The target is a peptidase C39-like domain-containing protein from Actinomycetes.

Target sequence: MSIQWQDNGYTFYGKESLPLTARMQDPGSMECWAFCLGAVAGLPWSTVATHTALGDLTHGQNTANTNLLVERLNQLPGGPTLRLPARWYSPDWDGNKLRQMFPAAVAIDHHFVVALAIGKALGQPDAVRYWDPADAQIHTVTVDRFRQDFNPEFSVTRV

Starting minibinder: MIEYDLKGKVFRFNIRGRDYEAEVLSVIRRRSGMLHILLRFNGRDIFWPVYYNEKTDEFEVRLGGRELRFPSSEPIEDIVRRVARRIVEVLTQ

Modelled complex:
């Protein structure tokens, strides 16, 4: 459920947890991009993976390959409406914008994570709550730490 | 950020009676202490993050439902080899 909540002095905007369809699966689930896009789209990761014949995101994330995948997913009958790749975060976004832009499948070098929410606190750097399909864990770090660790490039979100 | 001198290293594993190879494309330690491991296996480039636990001074990774932990004092090549072996085990089961 998407709303806002308080945690450790922060107000978070976005989602507290993943939808059921986004849970990391053991063995053979090295498809981080498919898990993350599926989580945002509300699709099983295997459905997302089936539509990657045109682009292999595991060899490098680029906007063109991700655009093609998003366009294909948007064409599925009864499927999601996903926004094309865009900036994943701005410090100027207010709570209404943050609730619209999260959860987001965030592309990093050879990997994807789901940014669930952004935390705001007076006098503190913003925080990001994210889920990493690699360890199936939720992490909360400052946005600056997240940028230093992952150098995030773009995100995919659902309308 | 530190890039380890492991690019091009080929690890060979015997797993369930079969021989496999995985090539290291990069190993980077981020400022947070996290390792980023990039491998090539069977024509695929496979990224895996290994998180660093500051409280225990250990690297931690979950792969295929199994958790691995390594003291940070362990040689980085040995850590990377064991992570790579686990990745190959998961991908070949």
């Amino acid at each position: 459920m998407s709303i806002q909540w308080q945690d450790n002095g922060y107000t978070f905007y976005g989602k507290e947890s993943l939808p059921l369809t986004a849970r990391m699966q053991d063995p053979g689930s090295m498809e981080c991009w498919a898990f993350c896009l599926g989580a945002v789209a509300g699709l099983p990761w295997s459905t997302v993976a089936t539509h990657t014949a045109l682009g292999d995101l595991t060899h490098g994330q680029n906007t063109a390959n991700t655009n093609l995948l998003v366009e294909r997913l948007n064409q599925l009958p009864g499927g999601p409406t996903l926004r094309l790749p865009a900036r994943w975060y701005s410090p100027d976004w207010d709570g209404n914008k943050l609730r619209q832009m999260f959860p987001a499948a965030v592309a990093i070098d050879h990997h994807f994570v789901v940014a669930l929410a952004i935390g705001k606190a007076l006098g503190q750097p913003d925080a990001v709550r994210y889920w990493d399909p690699a360890d199936a864990q939720i992490h909360t770090v400052t946005v600056d730490r997240f940028r230093q660790d992952f150098n995030p490039e773009f995100s995919v979100t659902r309308v | 950020m530190i890039e380890y001198d492991l690019k091009g290293k080929v690890f060979r594993f015997n797993i369930r009676g079969r021989d496999y190879e995985a090539e290291v494309l990069s190993v980077i330690r981020r400022r947070s202490g996290m390792l980023h491991i990039l491998l090539r296996f069977n024509g695929r480039d496979i990224f895996w993050p290994v998180y660093y636990n500051e409280k225990t001074d250990e690297f931690e990774v979950r792969l295929g439902g199994r958790e691995l932990r390594f003291p940070s004092s362990e040689p980085i090549e040995d850590i990377v080899r064991r992570v790579a072996r686990r990745i190959v085990e998961v991908l070949t089961q």

The structures and changes in binding described here are all computed predictions, not measurements.

Incorporating Y51→R + R62→K + L91→I is predicted to boost affinity. Y51, on the binder's fourth strand, hydrogen bonds to the target's Y130 and D132 and rests against D135 and H139. Arginine keeps the bond to Y130, adds one to H139, and forms salt bridges with D132 and D135, a natural match for this acidic patch. The other mutations loosen contacts: K62 only grazes the target's D135, and I91, on the binder's helix, lets go of the target's M30. The salt bridges are the likeliest source of the gain, though no mutation is tested alone. All three are carried forward.

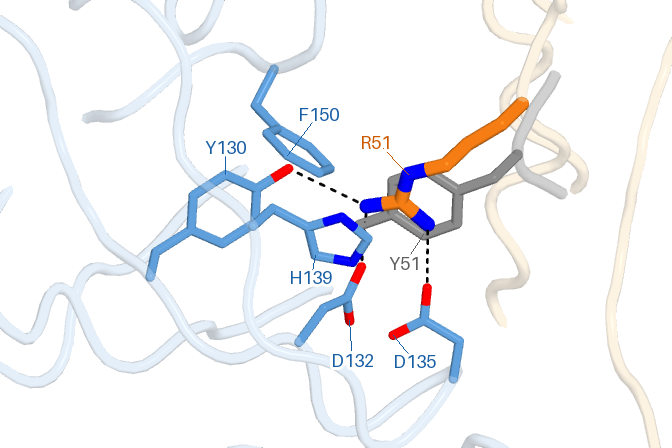
Y51→R near the target's Y130, D132, D135 and H139, with the old side chain in gray, the new one in orange and target residues in blue. Only one of the repeated predictions is pictured each time, with dashes for its possible hydrogen bonds; the text counts only contacts that most of the models share.

If the binder is given L38→H, it is expected to bind the target far worse. L38, on the third strand, packs against the target's H110. Histidine is flatter and more polar and may fit poorly in these surroundings, but the model cannot place this candidate reliably, so its contacts are unknown. Leucine stays.

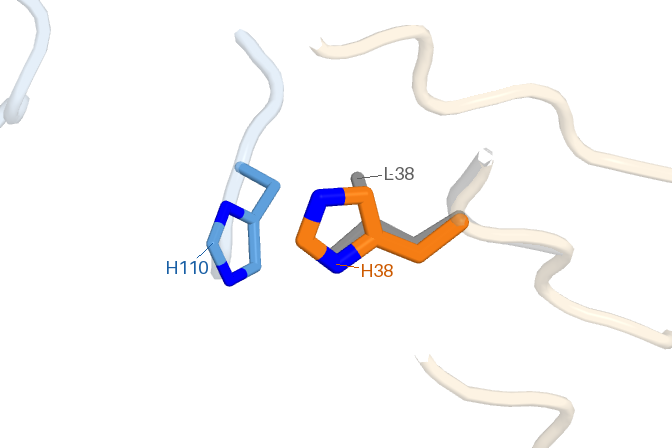
L38→H beside the target's H110, overlaid on the earlier design's pose.

R44→E + I46→L + R51→M, within the binder's fourth strand, strongly disfavors predicted binding and leaves no dependable docked structure. R44 pairs with the target's E31, which glutamate would repel, and methionine cannot reproduce R51's salt bridges to the target's D132 and D135. I46 has no steady contact to lose, so the missing positive charges are the natural suspects.

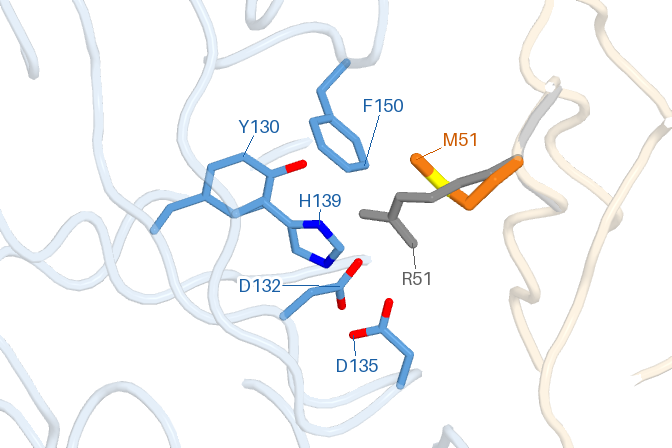
R51→M near the target's Y130, D132, D135 and H139, overlaid on the earlier design's pose.

Adding R30→Y + M34→I + W48→N should make modelled binding much weaker. The binder's R30, on the second strand, hydrogen bonds to the target backbone at R147, Q148 and F150, which tyrosine's lone hydroxyl could hardly match. M34 lies against the target's D149 and F150, and W48 against its P27 and A134. A branched isoleucine and a small, polar asparagine may cover those surfaces poorly, but with the complex uncertain, the blame cannot be divided.

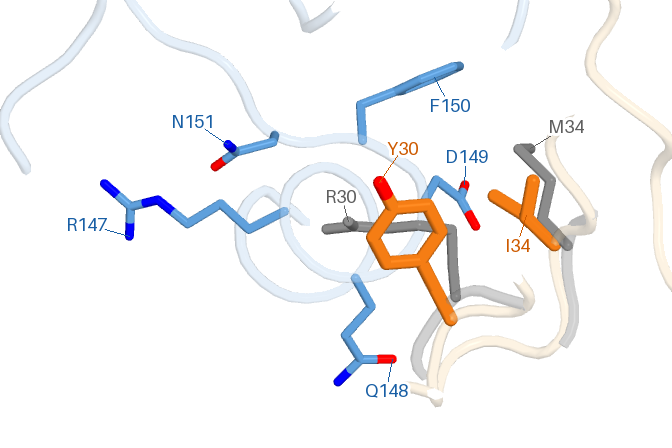
R30→Y and M34→I near the target's R147 to N151, overlaid on the earlier design's pose.

Following S72→A, the target is predicted to be bound about as well as by the best design so far. This binder loop position makes no lasting target contact with either residue, which presumably explains why the hydroxyl matters so little. The mutation is not kept.

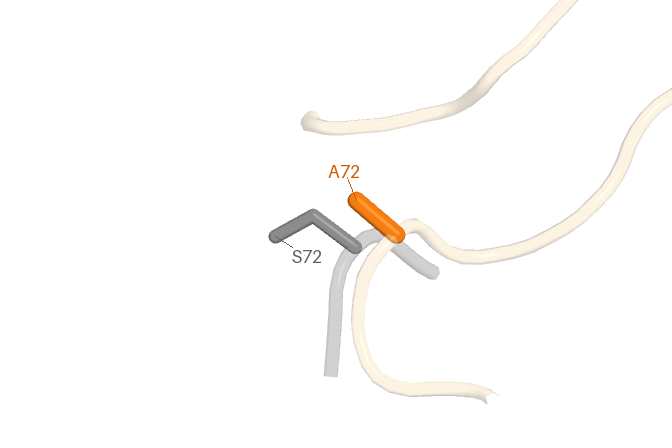
S72→A, with no target residue close enough to draw.

S32→R + M34→R + V90→W probably leaves the binder holding the target far less tightly, and the prediction yields no trustworthy complex. The binder's small loop residue S32 hydrogen bonds to the target's D149 and nestles against R145 and Q148. Arginine there could be both crowded and repelled by R145. A second arginine puts charge where M34 meets the target's F150, while tryptophan adds considerable bulk where V90 touches the target's P27.

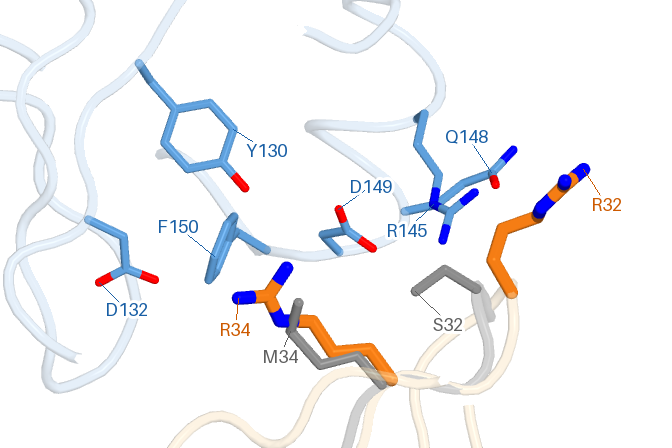
S32→R and M34→R near the target's R145, Q148, D149 and F150, overlaid on the earlier design's pose.

Incorporating L38→Q is predicted to reduce affinity. Glutamine still packs on the target's H110, but elsewhere the binder's R44 loses its salt bridge to the target's E31, while the binder's I91 picks up the target's P27. Together with the histidine result, this suggests that leucine suits this version of the binder better than a polar side chain does.

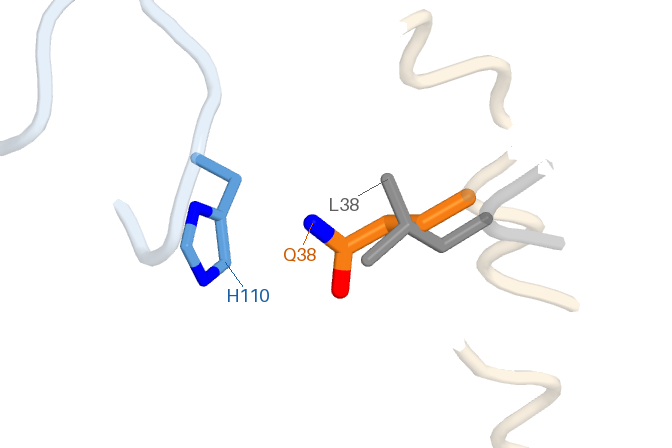
L38→Q beside the target's H110.

If the binder is given M34→F + F47→I + L63→Y, the model expects it to bind far worse and finds no convincing placement. The binder's F47 lies against the target's H110 and H111, and isoleucine gives up that ring-to-ring packing. Phenylalanine may meanwhile be too rigid to replace M34 beside the target's D149 and F150. L63 has no steady contact at this stage, though a larger residue could still disturb its neighbors.

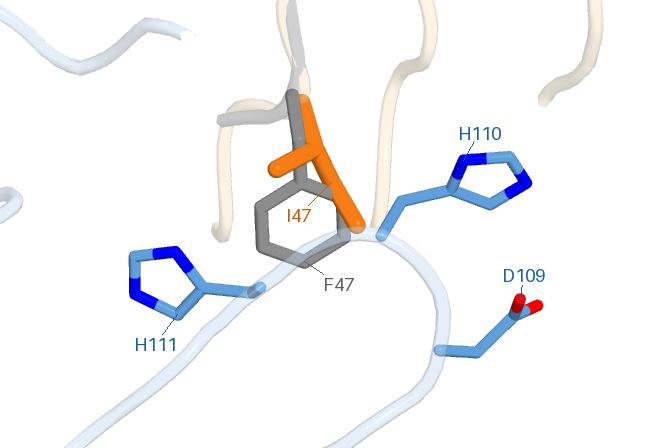
F47→I near the target's D109, H110 and H111, overlaid on the earlier design's pose.

Within the binding region, R30→S + L38→V + R44→K heavily disfavors computed binding. Each mutation shortens a contacting side chain. Serine is unlikely to reach the target backbone that R30 binds, valine offers less surface to the target's H110, and lysine keeps R44's charge but changes its geometry toward the target's E31. Lost reach is a plausible cause, although the modelled complex is too uncertain to confirm it.

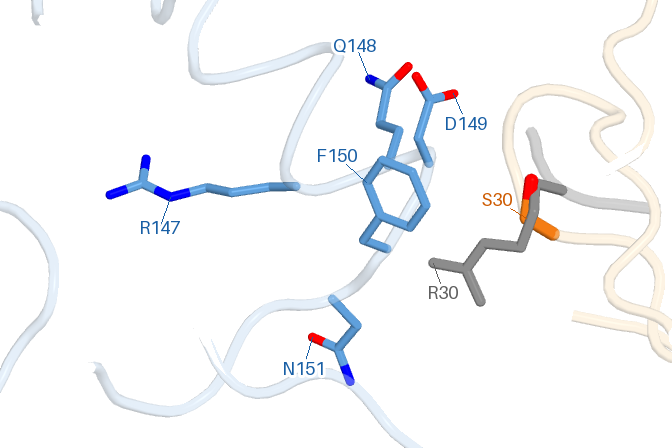
R30→S near the target's R147 to N151.

Adding L38→H + F41→Y + W48→M should make binding tighter, according to the prediction. H38 only brushes the target's H110, and position 41 makes no steady contact before or after. M48 keeps tryptophan's contact with the target's A134 but not with P27. Nearby, the binder's I46 now meets the target's G28 and its P49 meets F150, while its R30 gives up some backbone bonds.

L38→H was very damaging alone, so its effect evidently depends on its companions. Perhaps the slimmer methionine lets the fourth strand settle differently, but the contacts do not establish this. All three mutations join the best design so far.

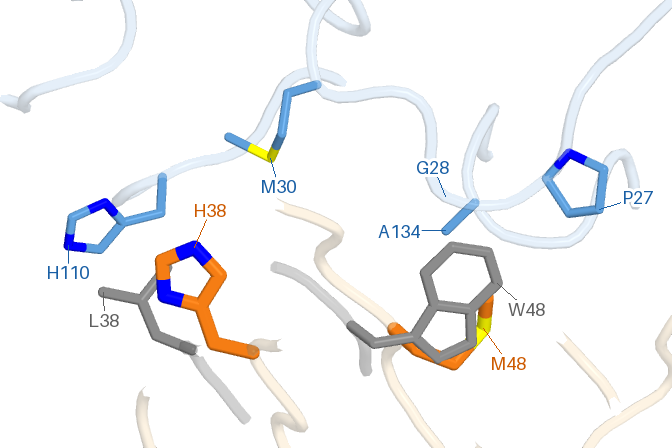
W48→M and L38→H near the target's P27, G28, M30, H110 and A134.

Following R30→Y + H36→L + D45→M, the target is expected to be bound far worse than by the best design so far, with no reliable arrangement of the two proteins. The binder's R30 now hydrogen bonds to the target backbone at Q148 and D149, and its H36 also bonds to the D149 backbone. Leucine's side chain cannot hydrogen bond, and tyrosine is a poor stand-in for arginine. Losing these anchors probably matters more than changing D45, which only skims the target's G28 to M30.

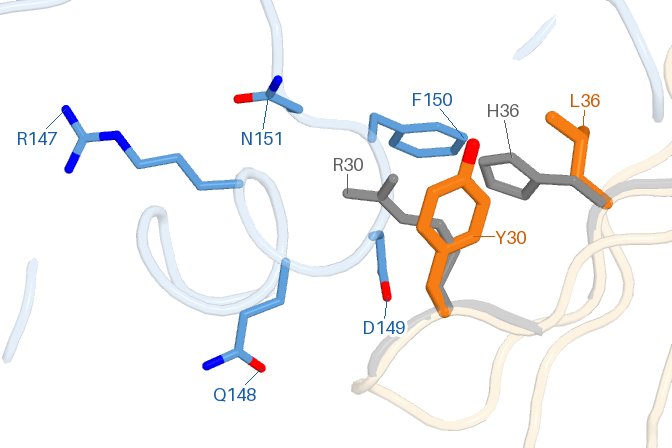
R30→Y and H36→L near the target's R147 to N151, overlaid on the earlier design's pose.

In the model, S32→H + H38→L + R44→H probably leaves the binder attached much less tightly, in no well-defined position. Histidine is bulky for S32's spot beside the target's R145, Q148 and D149. At position 44, a shorter and mostly neutral histidine is unlikely to keep arginine's salt bridge, now made with the target's D26. Leucine at 38 served earlier designs, but its effect here cannot be separated from the others.

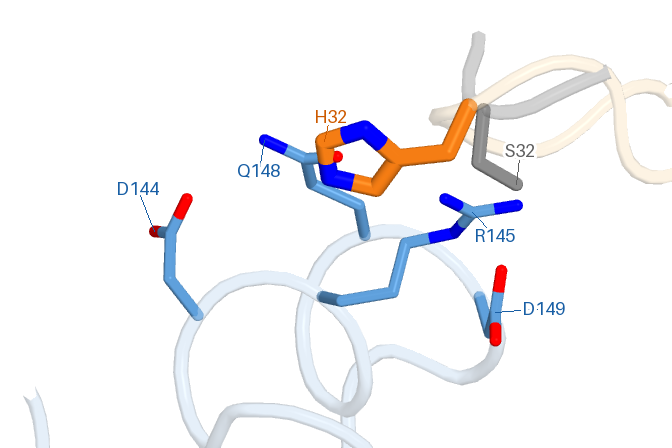
S32→H near the target's D144, R145, Q148 and D149, overlaid on the earlier design's pose.

Incorporating R30→K + R51→Q + L63→F is predicted to reduce affinity sharply, and no credible complex emerges. Lysine preserves R30's charge but lacks the broad guanidinium group that donates hydrogen bonds to the target backbone. Glutamine removes the charge from R51, which in this comparison shows only packing on the target's H139. Phenylalanine enlarges L63, now touching the target's P27. Any of these could contribute.

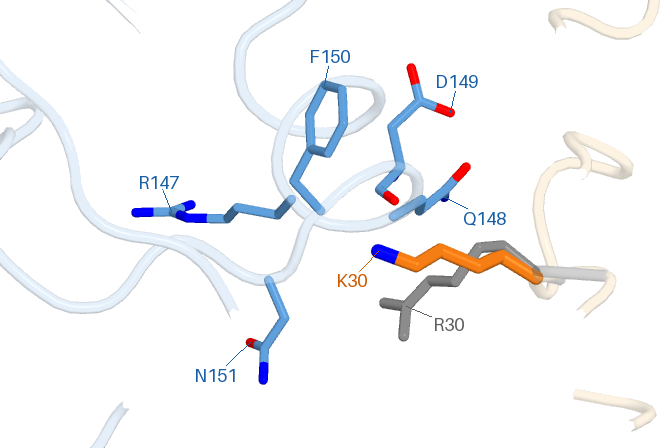
R30→K near the target's R147 to N151, overlaid on the earlier design's pose.

If the binder is given V61→L, it is predicted to bind the target better. Neither residue at this fifth-strand position makes steady contact with the target. Yet the binder's H38 now packs on the target's H110, its L63 on D135 and its I91 on P27. The larger leucine may adjust packing within the binder and so seat these residues better. The mutation is carried forward.

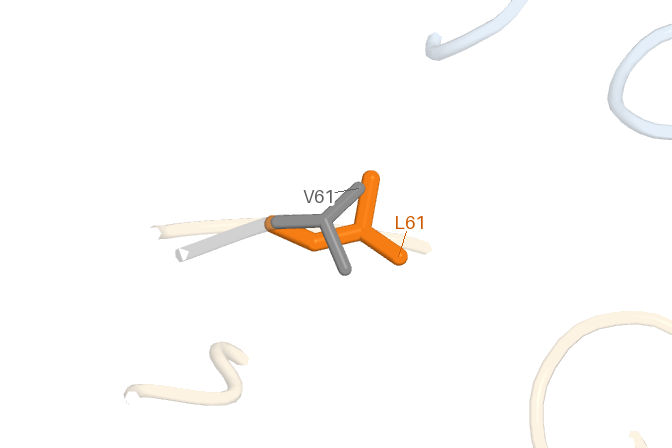
V61→L, with no target residue close enough to draw.

R44→E + I46→L + R51→E within the binding region is computed to disfavor binding severely, leaving the complex unresolved. The binder's R44 pairs with the target's D26, and its R51 with D132 and D135, so both glutamates would face like charges. That repulsion seems a likelier cause than the modest reshaping of I46 against the target's G28.

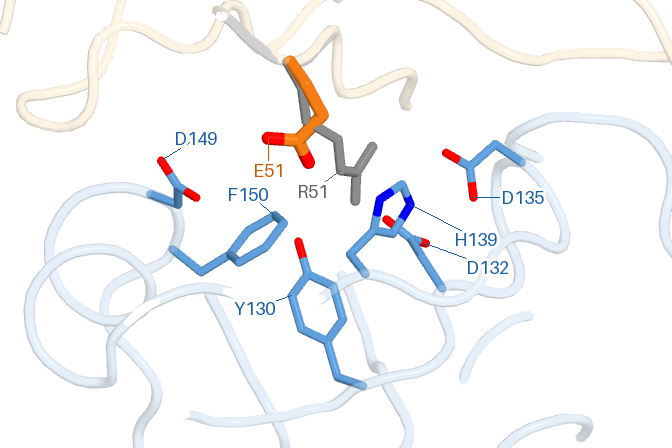
R51→E near the target's Y130, D132, D135 and H139, overlaid on the earlier design's pose.

Adding F59→L should make little difference to predicted binding. This fifth-strand position has no steady target contact with either side chain. The binder's K62 loses its touch on the target's Q137, apparently at little cost. F59 is retained.

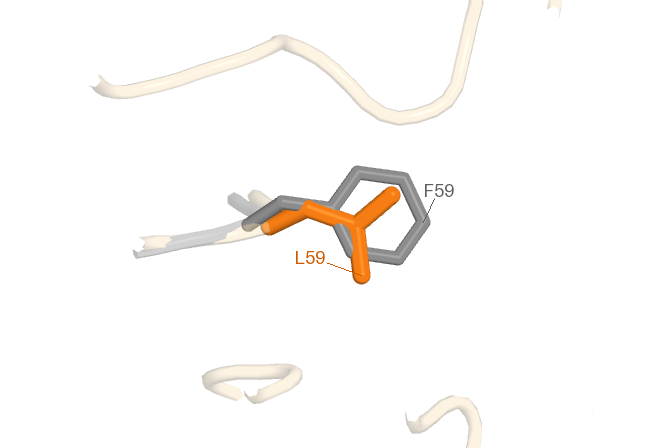
F59→L, with no target residue close enough to draw.

Following A22→V, the target is expected to be bound about as well as by the best design so far. Neither residue on the binder's second strand engages the target, and the extra bulk seems to be tolerated without benefit. Alanine stays.

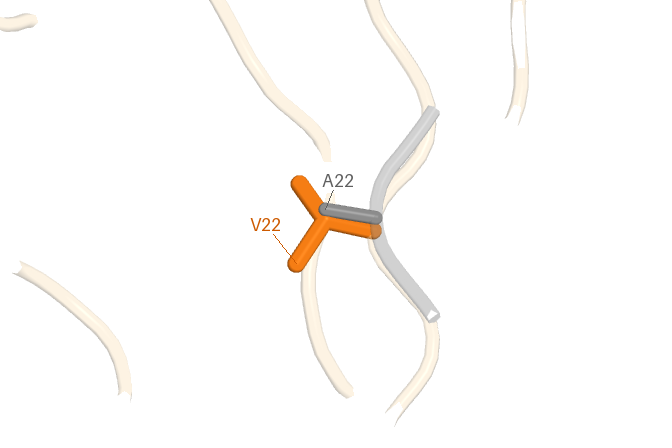
A22→V, with no target residue close enough to draw.

The best design overall carries L38→H + F41→Y + W48→M + Y51→R + V61→L + R62→K + L91→I. It is predicted to bind far better than the starting design, with a confidently modelled interface.

Final sequence: MIEYDLKGKVFRFNIRGRDYEAEVLSVIRRRSGMLHIHLRYNGRDIFMPVRYNEKTDEFELKLGGRELRFPSSEPIEDIVRRVARRIVEVITQ

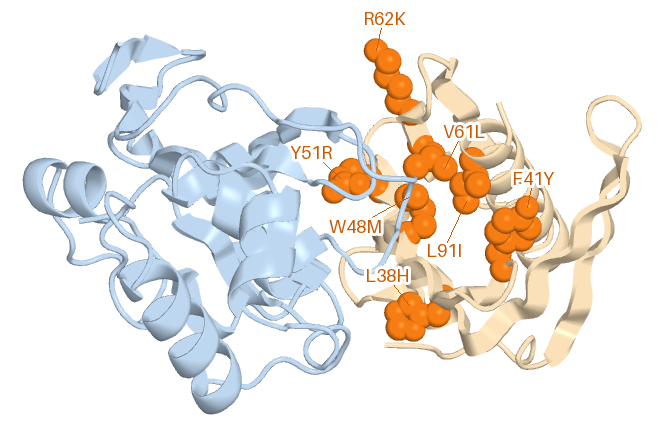
The final complex, with the target in pale blue, the binder in pale orange and side chains that differ from the start as orange spheres.

For this target, the predictions favor long, positive side chains facing its acidic residues: arginine at binder position 51 for D132 and D135, and at 44 for D26 or E31. They also favor hydrogen bonding around the target's Q148 and D149, supplied by the binder's R30, H36 and small S32. Close by, the target's R145 takes the opposite charge from the binder's E54.

Around these polar anchors, the favored packing is largely nonpolar, with the binder's M34 and P49 on the target's F150, F47 on H111, M48 on A134, and L63, V90 and I91 around P27. Leucine at 61 appears to help indirectly. Position 38, facing the target's H110, depends on context, with histidine favored only alongside Y41 and M48.

The predictions argue against neutralizing or reversing the charges at binder positions 44 and 51, replacing R30 even with lysine, adding bulk at 32, or exchanging M34 or F47. Those warnings all come from combined mutations, so they point to the features most worth preserving without proving that each is essential.